Q: The starting design is a 93-residue minibinder against bacterial cyclopropane-fatty-acyl-phospholipid synthase. How does it sit?

Target: MFEHVGAKNYLTYLQKVHHCLKDDGMFLLHTIGSNITNLSVDPWVAKYIFPHGSLPSIMQIGAATEKLFIMEDWHNFGADYSKTLMAWHNNFNHNWNELKAQYDSRFYRMWNYYLLSCASTFRTRQTQLWQIVFSKNGIKKGYQAPRL

Starting binder: SEYDIFRGKSAREILELLFRVFQRRSPYMSQDQIVSFLEYTRNNLREINAALGGKEENLKAAIRVFDRAVAAARAGASAEEIKRLMREGIAQN

The two are predicted to dock like this:
């Protein structure tokens, strides 16, 4: 996942992807993104959820891909993602009796708070959910986004 | 140190945690986004409190603080005014 790569590694990572793609190849980047470069995350998220990662910004993705790919499509699911996170929160709680044999109450509370906190950031449009289609050399007839 | 999400939390600890979240995020929010953030937090306080290990009795104080913050935000109060109001409410608990 790109949000675990770390900003200093974006170019190196994407150069490897570019090298490995066929000339007519495409690459899907699916990531949580930020409207602010180097947005500070909550300390507990940095400690427990993303110990080595950060959220990429539009500027960072642009800088890292500028000479490597043609961006064919950039879809933002962020507006409705808070509803998805709230549904996952409800499902997690509904199924907890089956899961609690594997996880303790500390994990239960942490994961619920994470989901509630994430839903907040998407609702306020501070974070986004992106699917970005890149091609190595462009799609001659153009890229057609799949139906959702 | 900063906060331990895995231990039971008092009403004051939960309010201070939520205040710090608002403090961190509000510089990047429009007025409408501030209202949305505060309303979301208010509407989910029961779930947030439970997730943070708080007792049901914590909710009365948290609701009081966030009802005032929401009303102030809807009235057009700045993030700085809202933070001051929240700090005052937290100090009373």
């Amino acid at each position: 996942m790109f949000e675990h790569v770390g900003a200093k590694n974006y170019l190196t990572y994407l150069q490897k992807v570019h090298h490995c793609l066929k000339d007519d190849g495409m690459f899907l980047l699916h990531t949580i993104g930020s409207n602010i470069t180097n947005l500070s995350v909550d300390p507990w998220v940095a400690k427990y959820i993303f110990p080595h990662g950060s959220l990429p910004s539009i500027m960072q993705i642009g800088a890292a891909t500028e000479k490597l790919f043609i961006m064919e499509d950039w879809h933002n699911f962020g507006a409705d993602y808070s509803k998805t996170l709230m549904a996952w929160h409800n499902n997690f709680n509904h199924n907890w009796n089956e899961l609690k044999a594997q996880y303790d109450s500390r994990f239960y509370r942490m994961w619920n708070y994470y989901l509630l906190s994430c839903a907040s950031t998407f609702r306020t449009r501070q974070t986004q959910l992106w699917q970005i289609v890149f091609s190595k050399n462009g799609i001659k007839k153009g890229y057609q986004a799949p139906r959702l | 140190s900063e906060y331990d999400i895995f231990r039971g939390k008092s009403a004051r600890e939960i309010l201070e945690l939520l205040f710090r979240v608002f403090q961190r995020r509000s510089p990047y929010m429009s007025q409408d986004q501030i209202v949305s953030f505060l309303e979301y937090t208010r509407n989910n306080l029961r779930e947030i409190n439970a997730a943070l290990g708080g007792k049901e009795e914590n909710l009365k104080a948290a609701i009081r603080v966030f009802d005032r913050a929401v009303a102030a935000a809807r009235a057009g109060a700045s993030a700085e005014e809202i933070k001051r109001l929240m700090r005052e409410g937290i100090a009373q608990n």

A: Two helices and nearby loops form its interface. Binder Ile5, Leu17, Ala51 and Leu52 gather around target Tyr113, while binder Tyr40 lies against target Met86, Ser120 and Arg123. All structures and binding changes described here are computed, not measured.

Q: Call the best binder at each point the parent. What do Tyr3Phe and Leu17Ser do together?

A: Tyr3, in the opening loop, touches target Pro43; Leu17, in helix 1, touches target Tyr113. The mutant is predicted to bind far worse, with no reliable pose. Serine may give up hydrophobic contact, but the replacements cannot be separated.

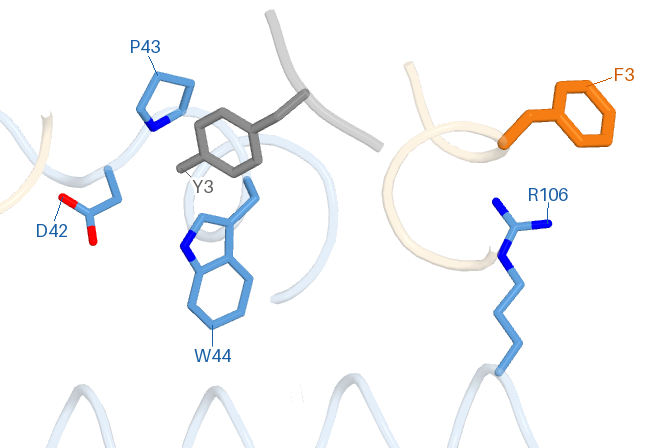
Tyr3Phe overlaid near target Pro43 and Trp44, with the old side chain gray, the new orange and target residues blue. Here and below, any dashes link polar atoms that lie close in one sampled model; the text follows the consensus of the predictions, so the two can differ.

Q: What about Leu17Val, Arg24Lys and Asn44Trp?

A: Leu17 meets target Tyr113, Arg24 in helix 1 forms a salt bridge with target Asp42, and Asn44 in helix 2 grazes target Met86. The set is expected to reduce affinity sharply. No dependable structure shows why.

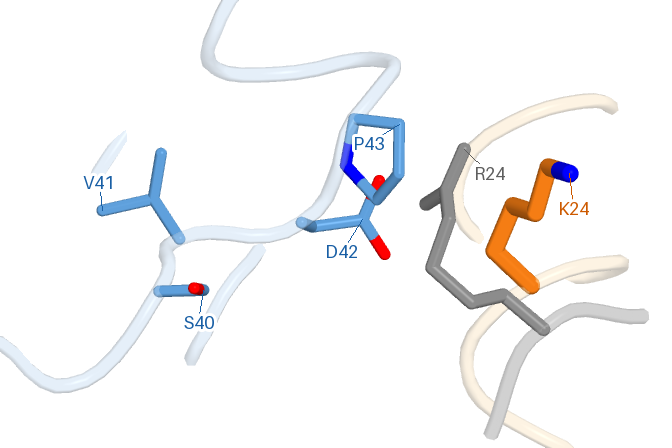
Arg24Lys beside target Ser40 and Asp42.

Q: And Leu17Trp alone?

A: Replacing the leucine against target Tyr113 is predicted to stabilize the complex, and this mutant becomes the parent. Trp17 contacts target Trp44 and Tyr113 and hydrogen-bonds to the latter. Its broad indole probably spans this aromatic patch better than leucine can.

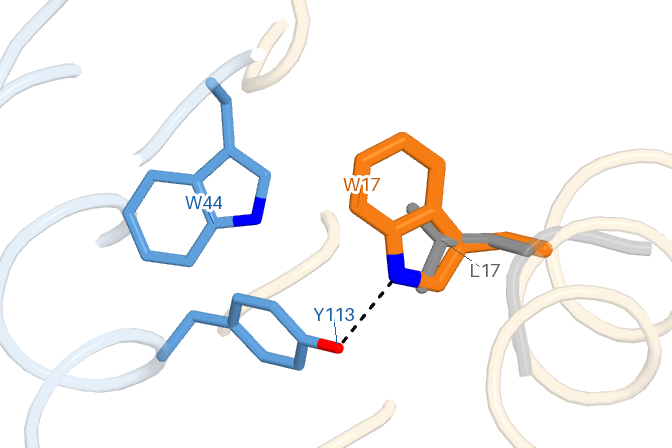
Leu17Trp with target Trp44 and Tyr113.

Q: How does Phe6Tyr fare?

A: Loop residue Phe6 nestles among target Trp44, Arg109, Met110 and Tyr113, with a backbone hydrogen bond to Arg109. Predicted binding is far worse, and the placement is uncertain. Only a hydroxyl is added, suggesting that this site lacks room or a polar partner for it.

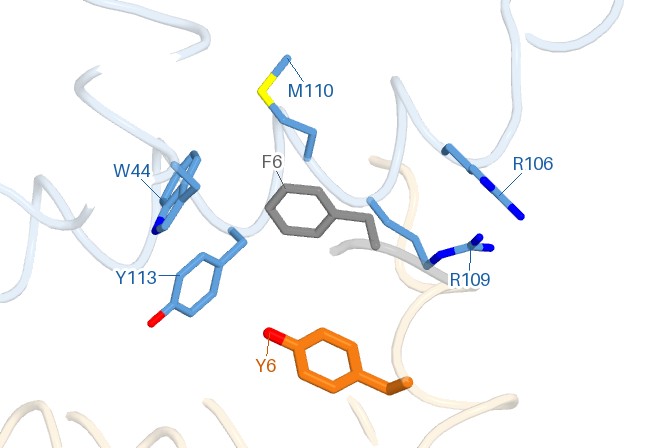
Phe6Tyr overlaid among target Trp44, Arg109, Met110 and Tyr113.

Q: What happens with Arg24Asn and Phe37Tyr?

A: Arg24 pairs with target Asp42, and Phe37 in helix 2 rests on target Thr124. The mutant is predicted to bind better, so both replacements carry forward. Asn24 hydrogen-bonds to target Ser40 and the Val41 backbone and touches Pro43, while Tyr37 only skims the target. A short amide may suit this target loop, though its effect is not isolated.

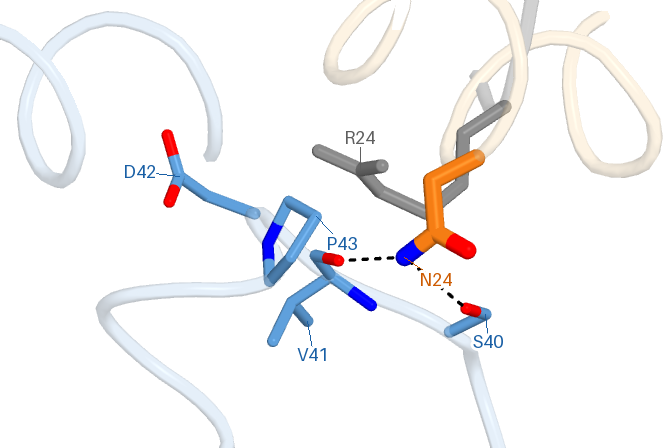
Arg24Asn beside target Ser40, Val41, Asp42 and Pro43.

Q: And Tyr28Met with Gly53Asp?

A: Both are loop positions: Tyr28 covers target Ile36, Leu39 and Ser40, and Gly53 brushes target Arg109. Together they are predicted to destabilize the complex greatly. No convincing pose emerges, and this mutant alone cannot assign blame.

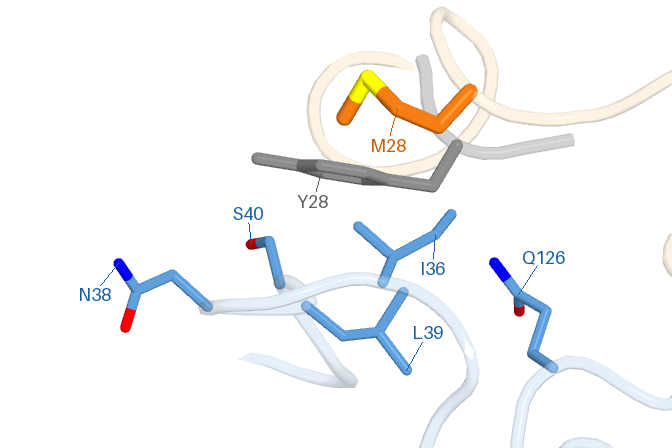
Tyr28Met overlaid near target Ile36, Leu39 and Ser40.

Q: What of Trp17Ala, Tyr37Phe and Asn49His?

A: Trp17 now contacts target Pro43, Trp44 and Tyr113; Tyr37 skims target Ser120 and Thr124; Asn49 has no consistent partner. Expected affinity falls steeply, with no trustworthy pose. Losing the indole is a plausible cause.

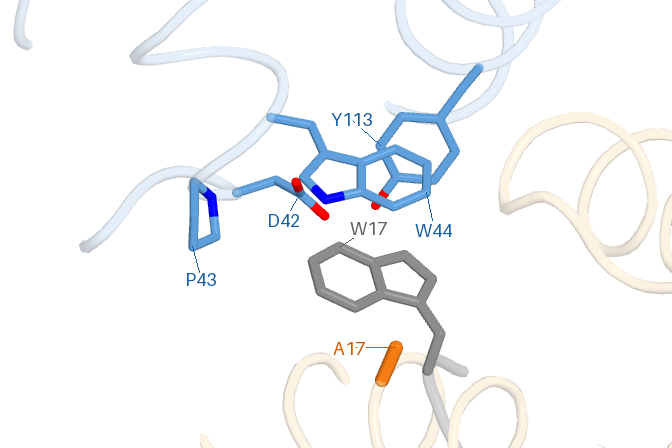
Trp17Ala with target Pro43, Trp44 and Tyr113.

Q: How about Asp4Lys and Glu47Asn?

A: Loop residue Asp4 forms a salt bridge with target Arg106, and Glu47 in helix 2 lightly touches target His89 and Leu116. The mutant is predicted to bind much worse. It sits differently, with Lys4 near target Phe27 and Asn47 against target Tyr143 and Gln144. Reversing the charge beside Arg106 may disfavor the original pose.

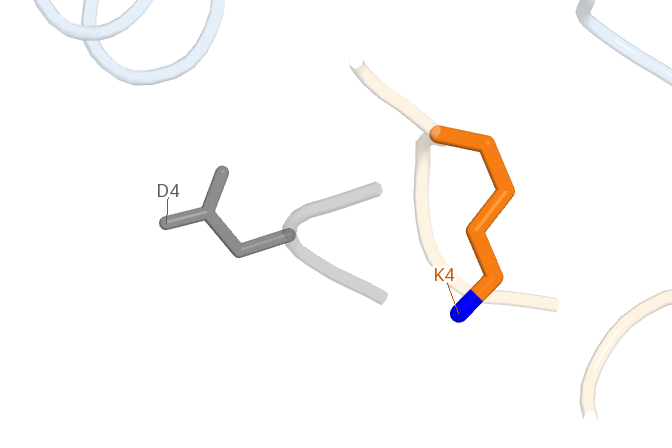
Asp4Lys, with the parent binder overlaid on the mutant's pose.

Q: What do Tyr3His, Asp4Glu and Leu52Ser give?

A: Tyr3 lies on target Pro43, Lys47 and Tyr48, Asp4 pairs with target Arg106, and Leu52 in helix 2 meets target Tyr113. These replacements are expected to reduce affinity greatly, leaving the pose unresolved. Glutamate keeps the charge, so lost packing seems the likelier explanation.

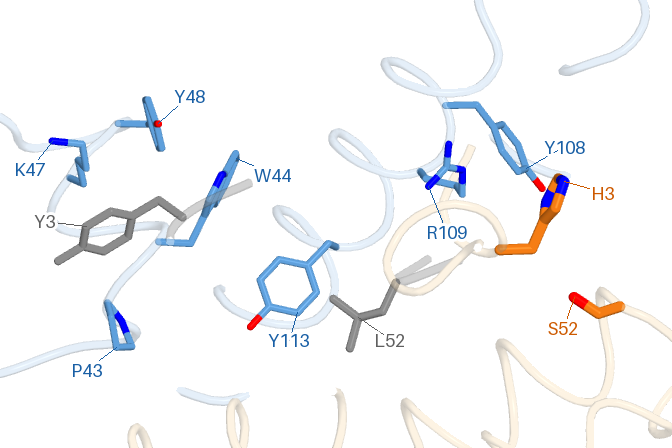
Tyr3His and Leu52Ser overlaid near target Pro43, Tyr48 and Tyr113.

Q: And Tyr3Asp, Asp4Gln and Tyr28His?

A: The tyrosines cover the target's Pro43 and Ile36 patches, and Asp4 supplies the salt bridge. The complex is predicted to be strongly destabilized, without a credible pose. Lost packing and lost charge pairing could both contribute.

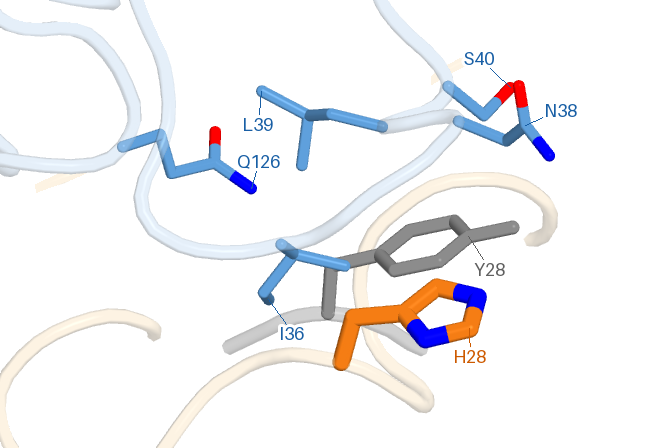
Tyr28His overlaid beside target Ile36, Leu39 and Ser40.

Q: What about Tyr28Met with Tyr40Phe?

A: Tyr28 occupies the target's Ile36 patch. Tyr40 in helix 2 contacts target Met86, Ala119, Ser120 and Arg123 and hydrogen-bonds to the Leu116 backbone. This mutant is predicted to bind far worse and cannot be placed reliably. It loses a ring at one site and a hydroxyl at the other; either might matter.

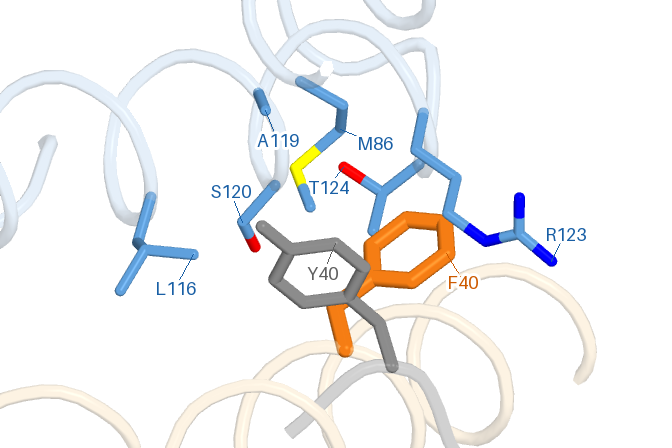
Tyr40Phe overlaid near target Met86, Leu116 and Arg123.

Q: And Tyr40Phe with Ala50Ile and Ala51Ile?

A: Tyr40 sits as before. Further along helix 2, Ala50 grazes target Arg109 and Ala51 meets target Asn112 and Tyr113. A large reduction in affinity is expected. Yet Phe40 stays in place, Ile50 still grazes Arg109, and Ile51 adds contact with it. The contacts do not explain the loss.

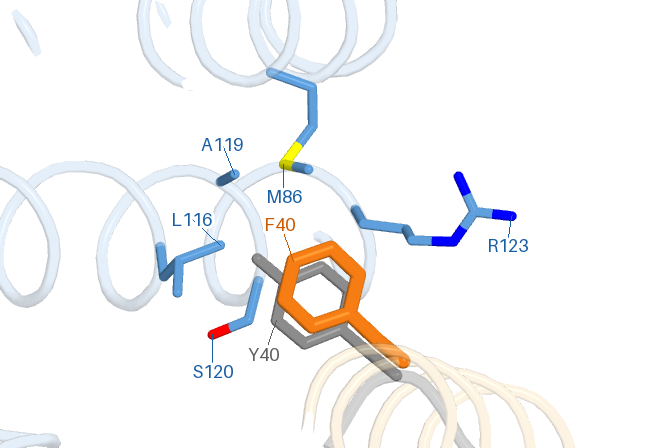
Tyr40Phe among target Met86, Leu116, Ala119, Ser120 and Arg123.

Q: How do Tyr28Ala, Asn44Leu and Leu52Lys fare?

A: Tyr28 covers the target's Ile36 patch, Asn44 brushes target Met86 and Leu116, and Leu52 touches target Tyr113. They are predicted to destabilize the complex severely, and no clear pose results. Removing a ring and putting charge at a hydrophobic contact are both plausible costs.

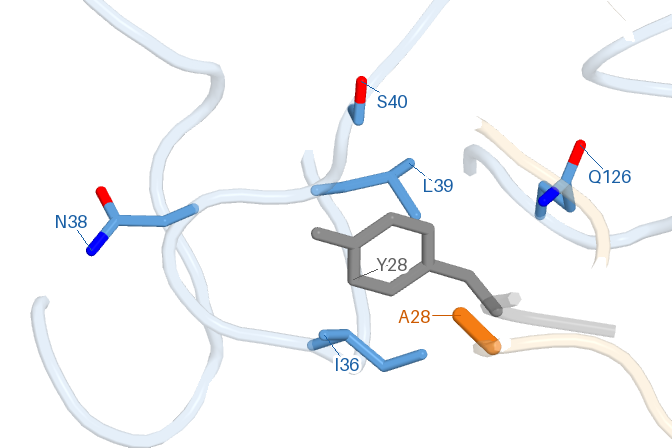
Tyr28Ala overlaid near target Ile36, Leu39 and Ser40.

Q: What does Tyr28Met do by itself?

A: It replaces the ring against target Ile36, Leu39 and Ser40. Predicted binding is far worse, with no settled placement. Flexible methionine apparently cannot stand in for tyrosine, which could account for both earlier mutants containing it.

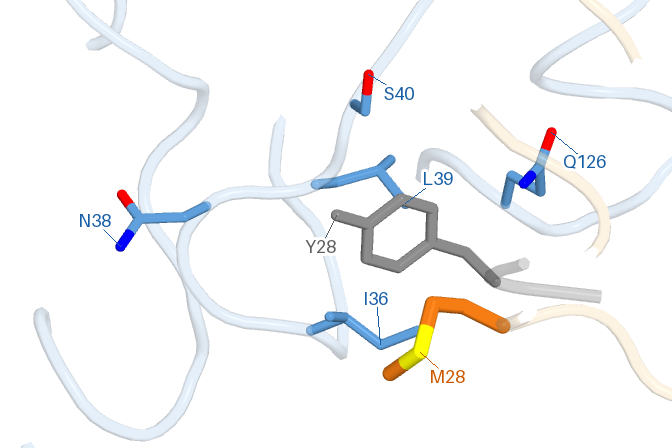
Tyr28Met overlaid beside target Ile36, Leu39 and Ser40.

Q: And Trp17Gly with Tyr37Phe?

A: Trp17 engages target Pro43, Trp44 and Tyr113, while Tyr37 skims target Ser120 and Thr124. The pair is expected to reduce affinity substantially. Gly17 scarcely reaches Trp44, binder Phe6 loses both aromatic partners, and binder Asp4 loses its salt bridge. Phe37 sits much as tyrosine does, so the missing indole, perhaps with a less stable helix, is the likelier cause.

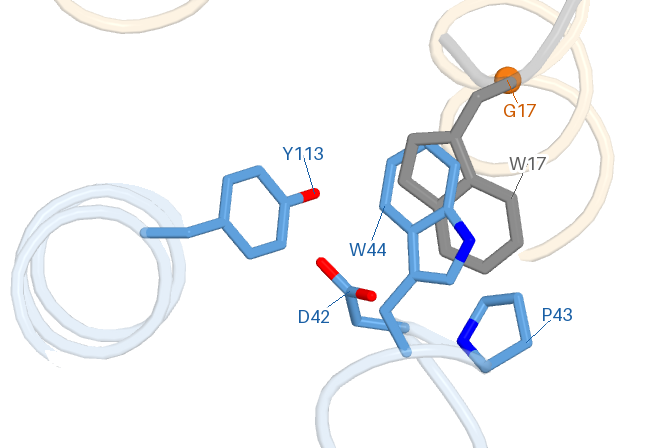
Trp17Gly with target Pro43, Trp44 and Tyr113.

Q: What about Tyr37Leu, Tyr40Phe and Gly53Asp?

A: Tyr37 skims target Ser120 and Thr124, Tyr40 hydrogen-bonds to the target's Leu116 backbone, and Gly53 brushes target Arg109. This mutant is expected to enhance affinity and becomes the parent. Leu37 remains peripheral, Phe40 trades the hydrogen bond for packing against Leu116, and Asp53 forms a salt bridge with Arg109. That charge pair may help, but no replacement is isolated. Two of them also appear in poorly faring mutants, so a bad combination need not condemn each member.

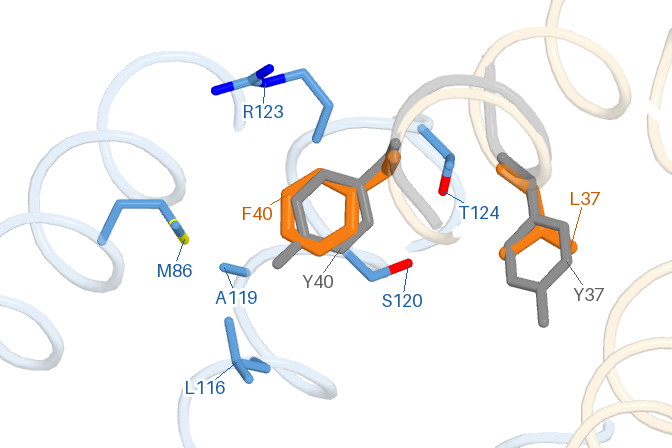
Tyr40Phe and Tyr37Leu near target Met86, Leu116, Ser120 and Thr124.

Q: And Ala51Glu?

A: Ala51 rests against target Tyr113. The replacement is predicted to destabilize the complex greatly, with no reliable pose. A longer, charged side chain probably fits poorly against that ring.

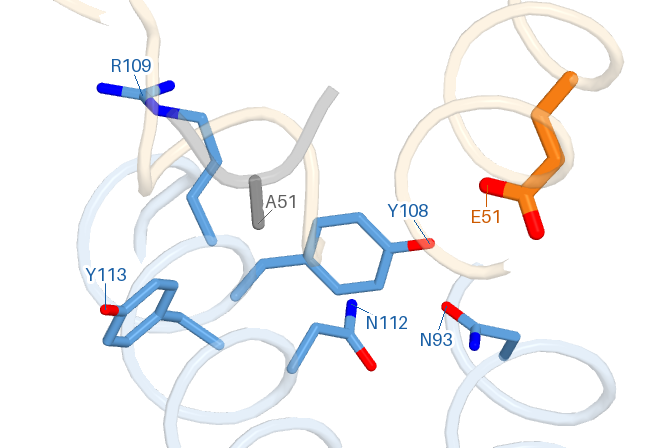
Ala51Glu overlaid near target Arg109, Asn112 and Tyr113.

Q: Which design is best overall?

A: The one carrying Leu17Trp, Arg24Asn, Phe37Leu, Tyr40Phe and Gly53Asp, which is predicted to bind far better than the start.

Final binder: SEYDIFRGKSAREILEWLFRVFQNRSPYMSQDQIVSLLEFTRNNLREINAALDGKEENLKAAIRVFDRAVAAARAGASAEEIKRLMREGIAQN

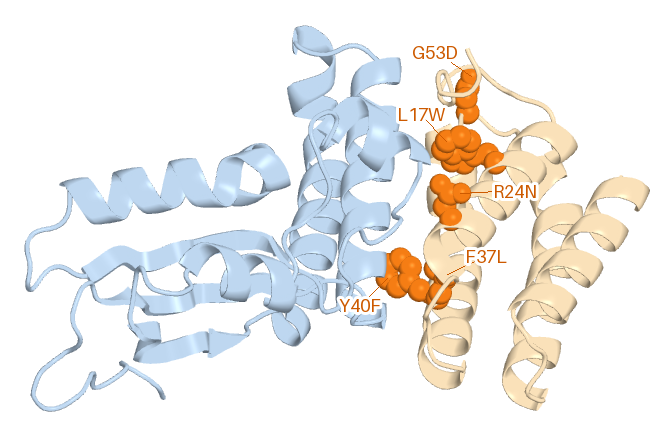
The final complex, with the target pale blue, the binder pale orange and side chains differing from the start as orange spheres.

Q: What does this target want from a binder?

A: The predictions favor hydrophobic cover around target Trp44 and Tyr113, supplied by binder Trp17, Phe6, Ile5, Leu52 and a small Ala51. They also favor tyrosines at binder positions 3 and 28, and an aromatic ring at 40, whose hydroxyl appears dispensable.

Around these, the favored design has acidic Asp4 and Asp53 facing target Arg106 and Arg109, a short polar Asn24 beside target Ser40, and Arg25 hydrogen-bonding to target Ser120, Thr124 and Gln126.

Single replacements argue against tyrosine at binder position 6, methionine at 28 and glutamate at 51. Combined ones suggest, less firmly, avoiding small residues at 17, positive charge at 4 and polar residues at 52.